# Substitutions in a nanobody directed at a threonyl-tRNA synthetase editing domain

The target was a threonyl-tRNA synthetase editing domain-containing protein from unclassified Candidatus Bathyarchaeota.

Target sequence: MVRISHGKLWPSWQLPPARLTRLPWAVRVKRLSTSHLRRWALRLLLIHASRFWWRIRGPARGLAVKDDPEPEEADLKDVVVCFTAVEKGDGVFHAELVNKAKGEVLKFAERIGCRRVVVYPYAHLSTELARPETALVVLKAFEEALRAEGLVVIRSPFGYYKEFLLHCKGHPLSEAFREIRP

Starting nanobody sequence: QVQLQESGGGLVQAGGSLRLSCTASGRTLIYYSVGWFRQAPGKDREFVAAIGLDPSDTDNAGSVKGRFTISRDNAKNTVYLQMNSLKPEDTAVYYCAAIAGFRSTSESEYKYWGQGTQVTVSS

Predicted structure:
Amino acid sequence: MVRISHGKLWPSWQLPPARLTRLPWAVRVKRLSTSHLRRWALRLLLIHASRFWWRIRGPARGLAVKDDPEPEEADLKDVVVCFTAVEKGDGVFHAELVNKAKGEVLKFAERIGCRRVVVYPYAHLSTELARPETALVVLKAFEEALRAEGLVVIRSPFGYYKEFLLHCKGHPLSEAFREIRP
Amino acid sequence: QVQLQESGGGLVQAGGSLRLSCTASGRTLIYYSVGWFRQAPGKDREFVAAIGLDPSDTDNAGSVKGRFTISRDNAKNTVYLQMNSLKPEDTAVYYCAAIAGFRSTSESEYKYWGQGTQVTVSS
Repeated sequence: MVRISHGKLWPSWQLPPARLTRLPWAVRVKRLSTSHLRRWALRLLLIHASRFWWRIRGPARGLAVKDDPEPEEADLKDVVVCFTAVEKGDGVFHAELVNKAKGEVLKFAERIGCRRVVVYPYAHLSTELARPETALVVLKAFEEALRAEGLVVIRSPFGYYKEFLLHCKGHPLSEAFREIRP
Repeated sequence: QVQLQESGGGLVQAGGSLRLSCTASGRTLIYYSVGWFRQAPGKDREFVAAIGLDPSDTDNAGSVKGRFTISRDNAKNTVYLQMNSLKPEDTAVYYCAAIAGFRSTSESEYKYWGQGTQVTVSS
């Protein structure tokens, strides 16, 4: 079971997820393209789950922004869980990022034949997180964009300490990571 | 906390129709499945119908299949139970209930309950 908290991001068995993206620039910075100038993204980990359950335990410490804590608990079967991290950036391309992220979720959902999606805030996907206010705005826009495509969407509340259970179906297409840049 | 309010109950002659409404306050129902349950005097509460997050995802008890239709209007934060061809056996207090996530026929899975509305079908 993995919990998300802004300020206590890692369980004891998990290394900090994005430390390597801040290590020497050699990985991507030397390219002659403009890709090193794009410092922000939406990061998505898509999992086709036979079961996904969460329950809010309380507000995250030190976080001034509050989402509505509803639903406080959900127990879902046969769903795409979209673990989502919103990264900080110098420019604001929220609509473009959301539109591209939506496209990736649609492809994944259609490929596996599942129209039920959870947007689940998950800070562990990045060390370059947007401010909470920005993250919440983007998460809400993403939820609405997915719903507008006819998907059945639940967004798990942002800014809360939660417990969860996840049973990934484990078929060859059941997991995908996507980094969405403008 | 979701607060549910039923309305639309009353007295009707056999063969008639009623539409029950279940309206939520304080919270939106877009993340909730809603079920209708009923309890006749001296009997256990029983499942009637449920609707999932997808409006087309519905289930009806066998005793009301073809006669009752459950629907939802998320813009009005309301779930409806259209009851046609009513029989005296349909006389009961009707309760709506909500759960975050997928619908169920088991009343024990529903966390939030309305106070009930009386439906009486005269012969």

Numbering runs sequentially along each chain, without an antibody scheme. The target site comprised loop residues Asp68, Glu70 and Pro71 and strand residues Glu73, Ala74, Leu76, Lys77, Val79, Arg116, Val117 and Val152 to Ile154, mixing charged and hydrophobic surface. Initially, the binder's CDR1 met Glu70 and Pro71, CDR2 met Val152 and Ile154, and CDR3 reached from Pro71 to Leu76 and Arg116.

Nothing was assayed; all structures and effects on binding were model predictions. Each variant was compared with the parent sequence, the best design at that point.

## 1. Tyr32Ala and Tyr112His

The variant carrying Tyr32Ala and Tyr112His was predicted to bind far less strongly than the parent sequence. It could not be placed reliably on the target. In CDR1, Tyr32 had packed against and hydrogen-bonded to the target's Glu70, whereas Tyr112 in CDR3 had no persistent contact. Losing the Tyr32 ring was the likelier cause, although neither substitution was isolated.

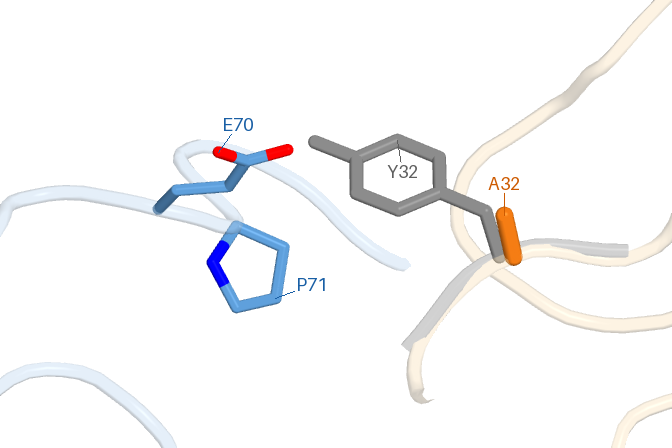
Tyr32Ala beside Glu70 and Pro71, with the old side chain gray, the new one orange and target residues blue. Here and below, any dashes link polar atoms that lie close in one sampled model; the text follows the consensus of the predictions, so the two can differ.

## 2. Arg27His and Asp54Ser

On this prediction, Arg27His with Asp54Ser would strengthen binding, and both were carried forward. In CDR1, histidine replaced arginine's salt bridge to the target's Glu70 with a hydrogen bond while still packing against it. CDR2 position 54 made no lasting contact in either form. The salt bridge appeared dispensable, but the contacts did not explain the gain.

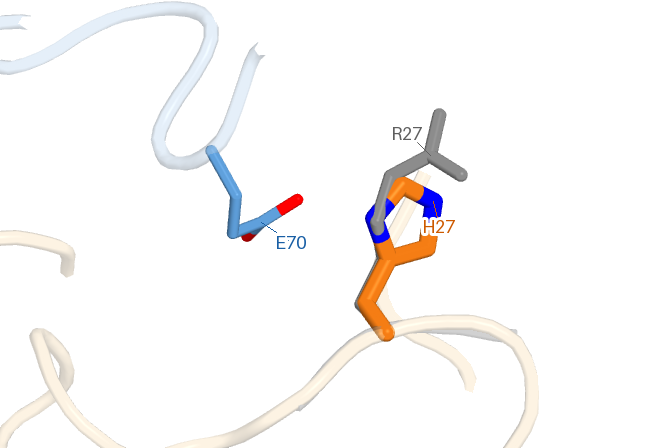
Arg27His near the target's Glu70, with the old binder superimposed on the new pose.

## 3. Tyr32Arg

The Tyr32Arg variant's affinity was estimated to be far below that of the parent sequence. Arginine formed a salt bridge with the target's Glu70 but gave up tyrosine's packing on Glu70 and Pro71. The binder's Tyr31 and Ala100 lost contact with the target's Ile154 and Ala74, respectively, while its Leu53 gained Ile154. Complementary charge apparently could not replace a flat aromatic surface.

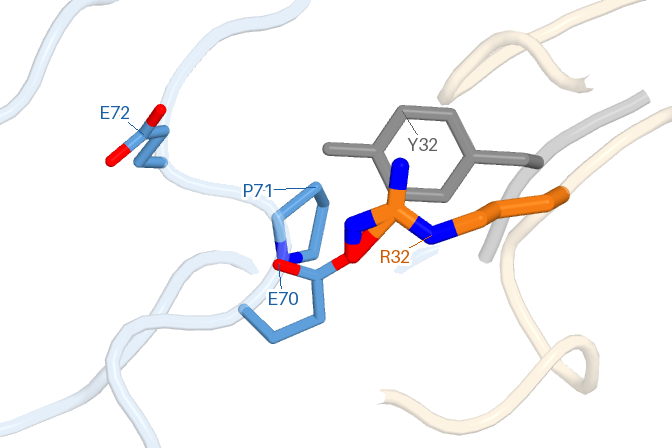
Tyr32Arg beside the target's Glu70, Pro71 and Glu72.

## 4. Tyr32Asn and Ala100Lys

With Tyr32Asn and Ala100Lys, the nanobody was computed to bind less strongly than the parent sequence. Asn32 kept none of tyrosine's contacts. In CDR3, Ala100 had rested on the target's Pro71 and Ala74; lysine instead packed against and formed a salt bridge with Asp75, in a different pose. Either the missing ring or the longer side chain could have displaced the binder.

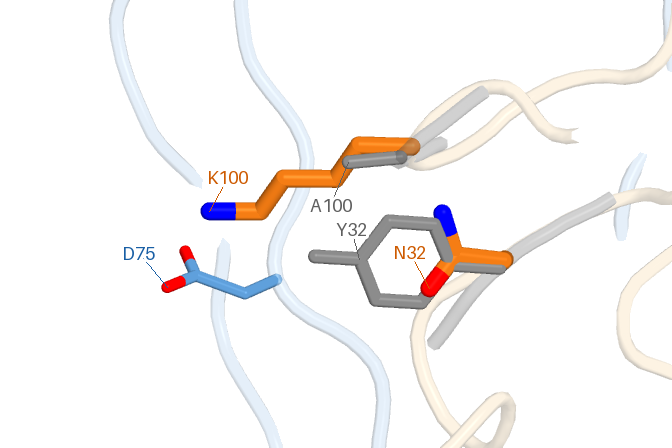
Ala100Lys and Tyr32Asn with the target's Asp75, the old binder overlaid on the new pose.

## 5. Tyr32Trp

Tyr32Trp was predicted to make little difference to binding and was not retained. Tryptophan preserved the hydrogen bond and packing with the target's Glu70, though not the contact with Pro71. Set against arginine, this suggested that position 32 suited an aromatic ring bearing a hydrogen-bond donor.

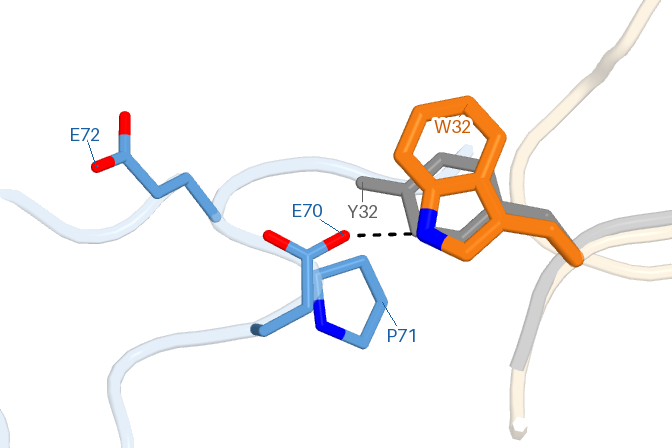
Tyr32Trp beside the target's Glu70, Pro71 and Glu72.

## 6. His27Leu and Ser104Glu

The estimated affinity of the His27Leu and Ser104Glu variant exceeded that of the parent sequence, which it replaced. Leu27 only grazed the target's Glu70, but the binder's Thr28 gained a hydrogen bond to that residue, while Tyr32 lost its packing on Pro71. CDR3 position 104 had no stable contact before or after. Thr28 may have taken over histidine's role, but the gain could not be assigned to either substitution.

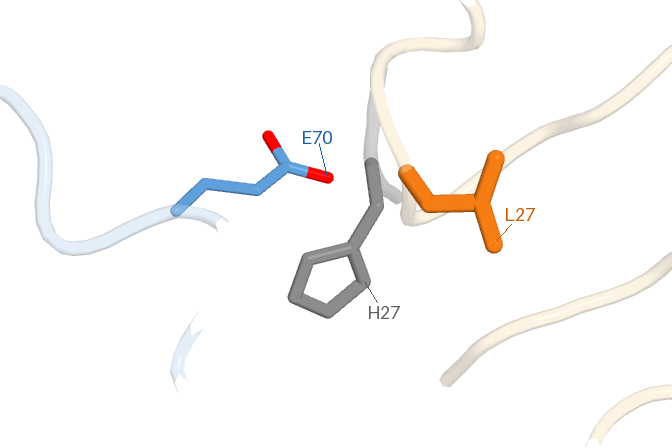
His27Leu beside the target's Glu70.

## 7. Tyr32Trp and Phe102Leu

The variant combining Tyr32Trp and Phe102Leu was modelled as binding far less strongly than the parent sequence. No dependable pose emerged. In CDR3, Phe102 had packed against the target's Leu76, Val79, Arg116 and Val152. Because Tyr32Trp had been tolerated in an earlier background, suspicion fell on Phe102Leu, whose smaller, branched side chain might not span this largely hydrophobic patch.

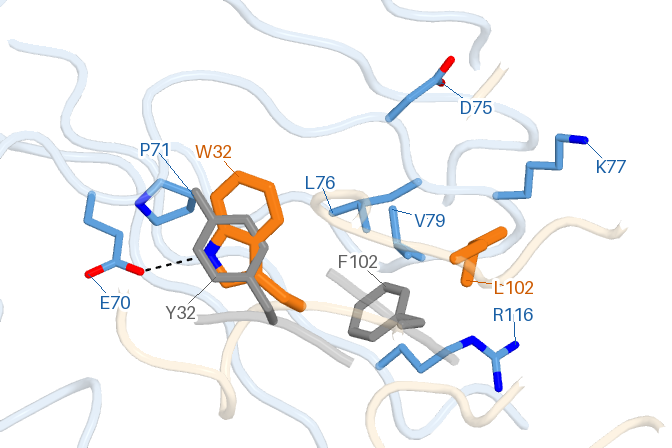
Phe102Leu and Tyr32Trp with target residues including Glu70, Leu76, Val79 and Arg116.

## 8. Gly101Ile

According to the prediction, Gly101Ile would greatly weaken binding. The CDR3 glycine had only brushed the target's Leu76 and Ile154, yet its replacement left the binding arrangement uncertain. Despite these hydrophobic neighbours, there may have been no room for a branched side chain, or the loop may have needed glycine's backbone freedom.

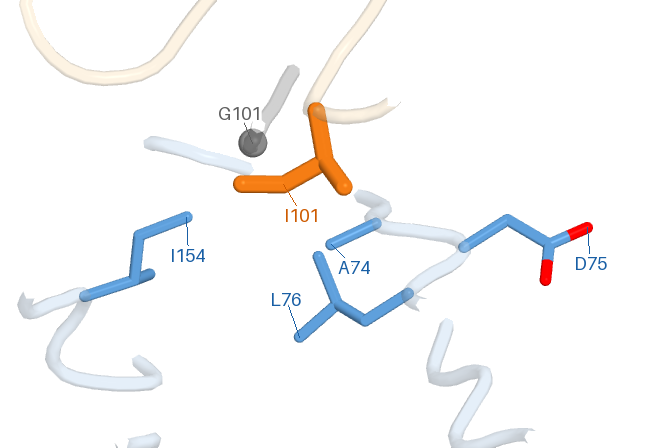
Gly101Ile among the target's Ala74, Asp75, Leu76 and Ile154.

## 9. Gly26Arg

The Gly26Arg variant's affinity was estimated to be close to that of the parent sequence, which was kept. This CDR1 glycine had made marginal contact with the target's Glu70, and arginine found no consistent partner. The position probably lay too near the interface rim for the added charge to matter.

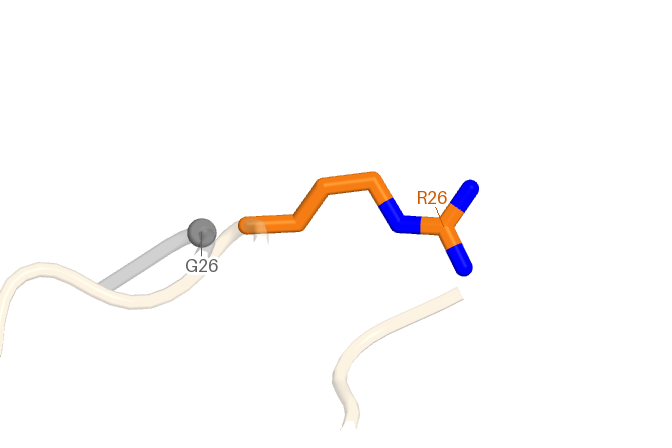
Gly26Arg, with no target residue close enough to be drawn.

## 10. Thr28Asn

The Thr28Asn variant was predicted to bind about as strongly as the parent sequence and was set aside. In CDR1, threonine had hydrogen-bonded to the target's Glu70 through both backbone and side chain; with asparagine, only the backbone bond remained. The side-chain bond therefore seemed to contribute little.

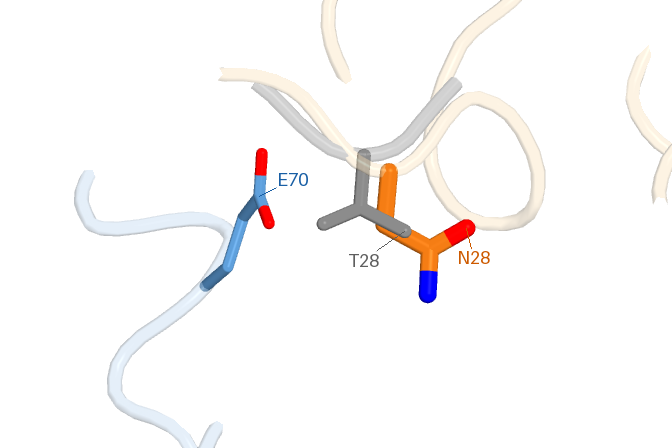
Thr28Asn beside the target's Glu70.

## 11. Glu109Asp

On this prediction, Glu109Asp would make binding stronger, and it was adopted. Both acids at this CDR3 position formed a salt bridge with the target's Lys77. With aspartate, however, the binder's Arg103 gained a backbone hydrogen bond to the target's Arg116, and Glu104, introduced earlier, gained a salt bridge to the same residue. The shorter side chain may have drawn the loop into closer register.

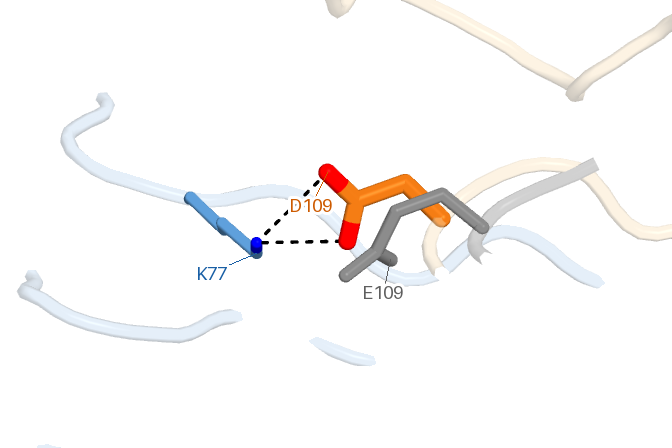
Glu109Asp beside the target's Lys77.

## 12. Leu53Ile

The computed affinity of the Leu53Ile variant was similar to that of the parent sequence, so leucine stayed. In CDR2, isoleucine preserved packing on the target's Ile154 and also reached Val152. Additional hydrophobic contact here brought no evident benefit.

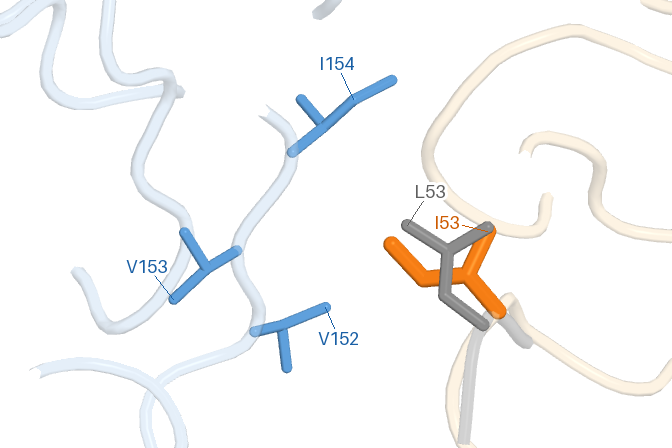
Leu53Ile beside the target's Val152, Val153 and Ile154.

## 13. Tyr31Thr and Asp109Gly

The variant bearing Tyr31Thr and Asp109Gly was expected to bind far less strongly than the parent sequence. In CDR1, Thr31 still touched the target's Pro71 but lost tyrosine's packing on Glu70. Gly109 could not pair with the target's Lys77, and the binder's Arg103 lost its backbone bond to Arg116. Both loops thus gave up contacts, and their contributions could not be separated.

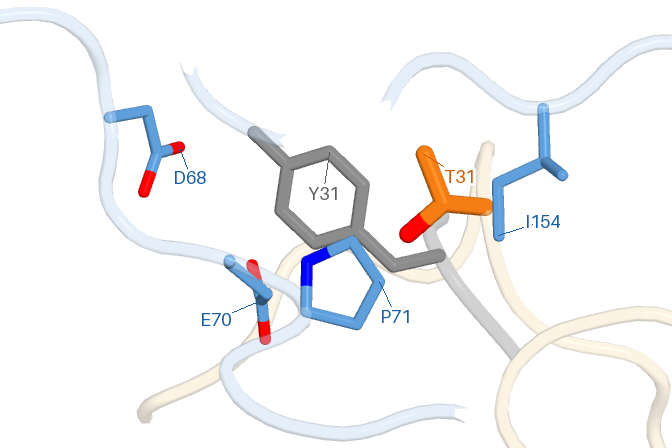
Tyr31Thr with the target's Asp68, Glu70, Pro71 and Ile154.

## 14. Thr28Ser and Leu53Arg

Thr28Ser with Leu53Arg was predicted to leave binding essentially unchanged, and neither was kept. Ser28 retained only the backbone bond to the target's Glu70. Arg53 packed on the target's Ile154 as leucine had, presumably through its aliphatic stem. The binder's Tyr31 and Tyr32 gained hydrogen bonds to Asp68 and Glu70, respectively, which may have offset small losses.

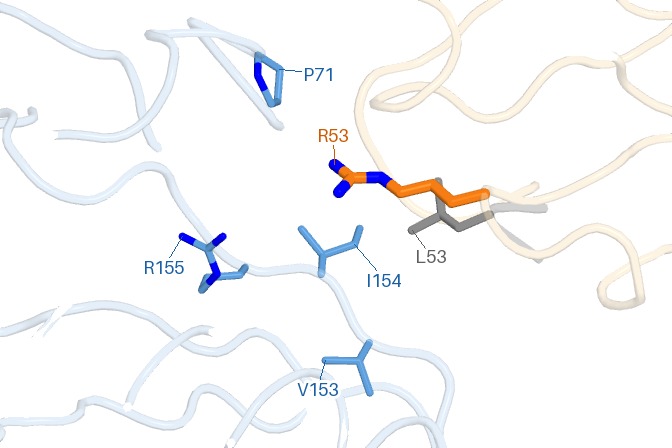
Leu53Arg with the target's Pro71, Val153, Ile154 and Arg155.

## 15. Tyr31His and Ala100Asp

The affinity of the Tyr31His and Ala100Asp variant was estimated to be far lower than that of the parent sequence. His31 still packed on the target's Glu70 and Pro71, while Asp100 kept Pro71 but exchanged Ala74 for Glu73. The binder's Tyr32 gained a hydrogen bond to Glu70, and its Arg103 lost the backbone bond to Arg116. Repulsion between Asp100 and the target's Glu73 was a plausible cause, although histidine could not be excluded.

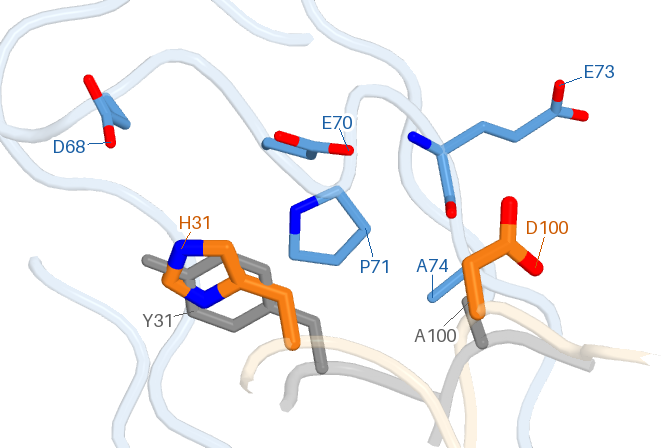
Ala100Asp and Tyr31His with the target's Asp68, Glu70, Pro71, Glu73 and Ala74.

## The resulting design

The best design was variant 11, which differed from the start by Arg27Leu, Asp54Ser, Ser104Glu and Glu109Asp. Its interface was modelled with confidence, and it was predicted to bind far more strongly than the starting nanobody.

Final sequence: QVQLQESGGGLVQAGGSLRLSCTASGLTLIYYSVGWFRQAPGKDREFVAAIGLSPSDTDNAGSVKGRFTISRDNAKNTVYLQMNSLKPEDTAVYYCAAIAGFRETSESDYKYWGQGTQVTVSS

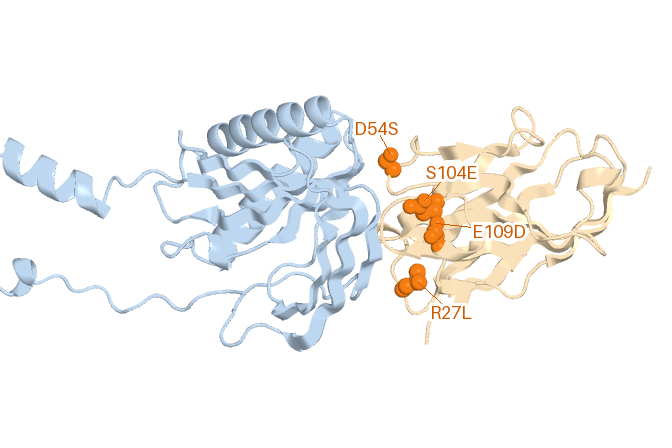
The final complex, with the target pale blue, the binder pale orange and side chains differing from the start as orange spheres.

## What the target favored in a binder

The predictions favored a compact, nonpolar CDR3 segment: Ala100 against the target's Pro71 and Ala74, glycine at 101, and Phe102 across Leu76, Val79, Arg116, Val152 and Ile154. Around it, the binder's charges complemented the target's, with Glu104 meeting Arg116, Lys111 meeting Glu73, and Asp109, preferred over glutamate, meeting Lys77. The backbone of the binder's Arg103 also bonded to Arg116.

In CDR1, they favored tyrosine at 31 and tyrosine or tryptophan at 32 against the target's Glu70 loop, together with a backbone hydrogen bond from position 28. Binder positions 26, 28 and 53 tolerated the side chains tried, and position 27 needed no positive charge.

The clearest substitutions to avoid were arginine at 32 and isoleucine at 101. Small residues at 32, charge at 100, leucine at 102, threonine or histidine at 31, and glycine at 109 were also disfavored, though only in paired substitutions. New salt bridges to the target's acids brought no predicted advantage where they displaced close packing.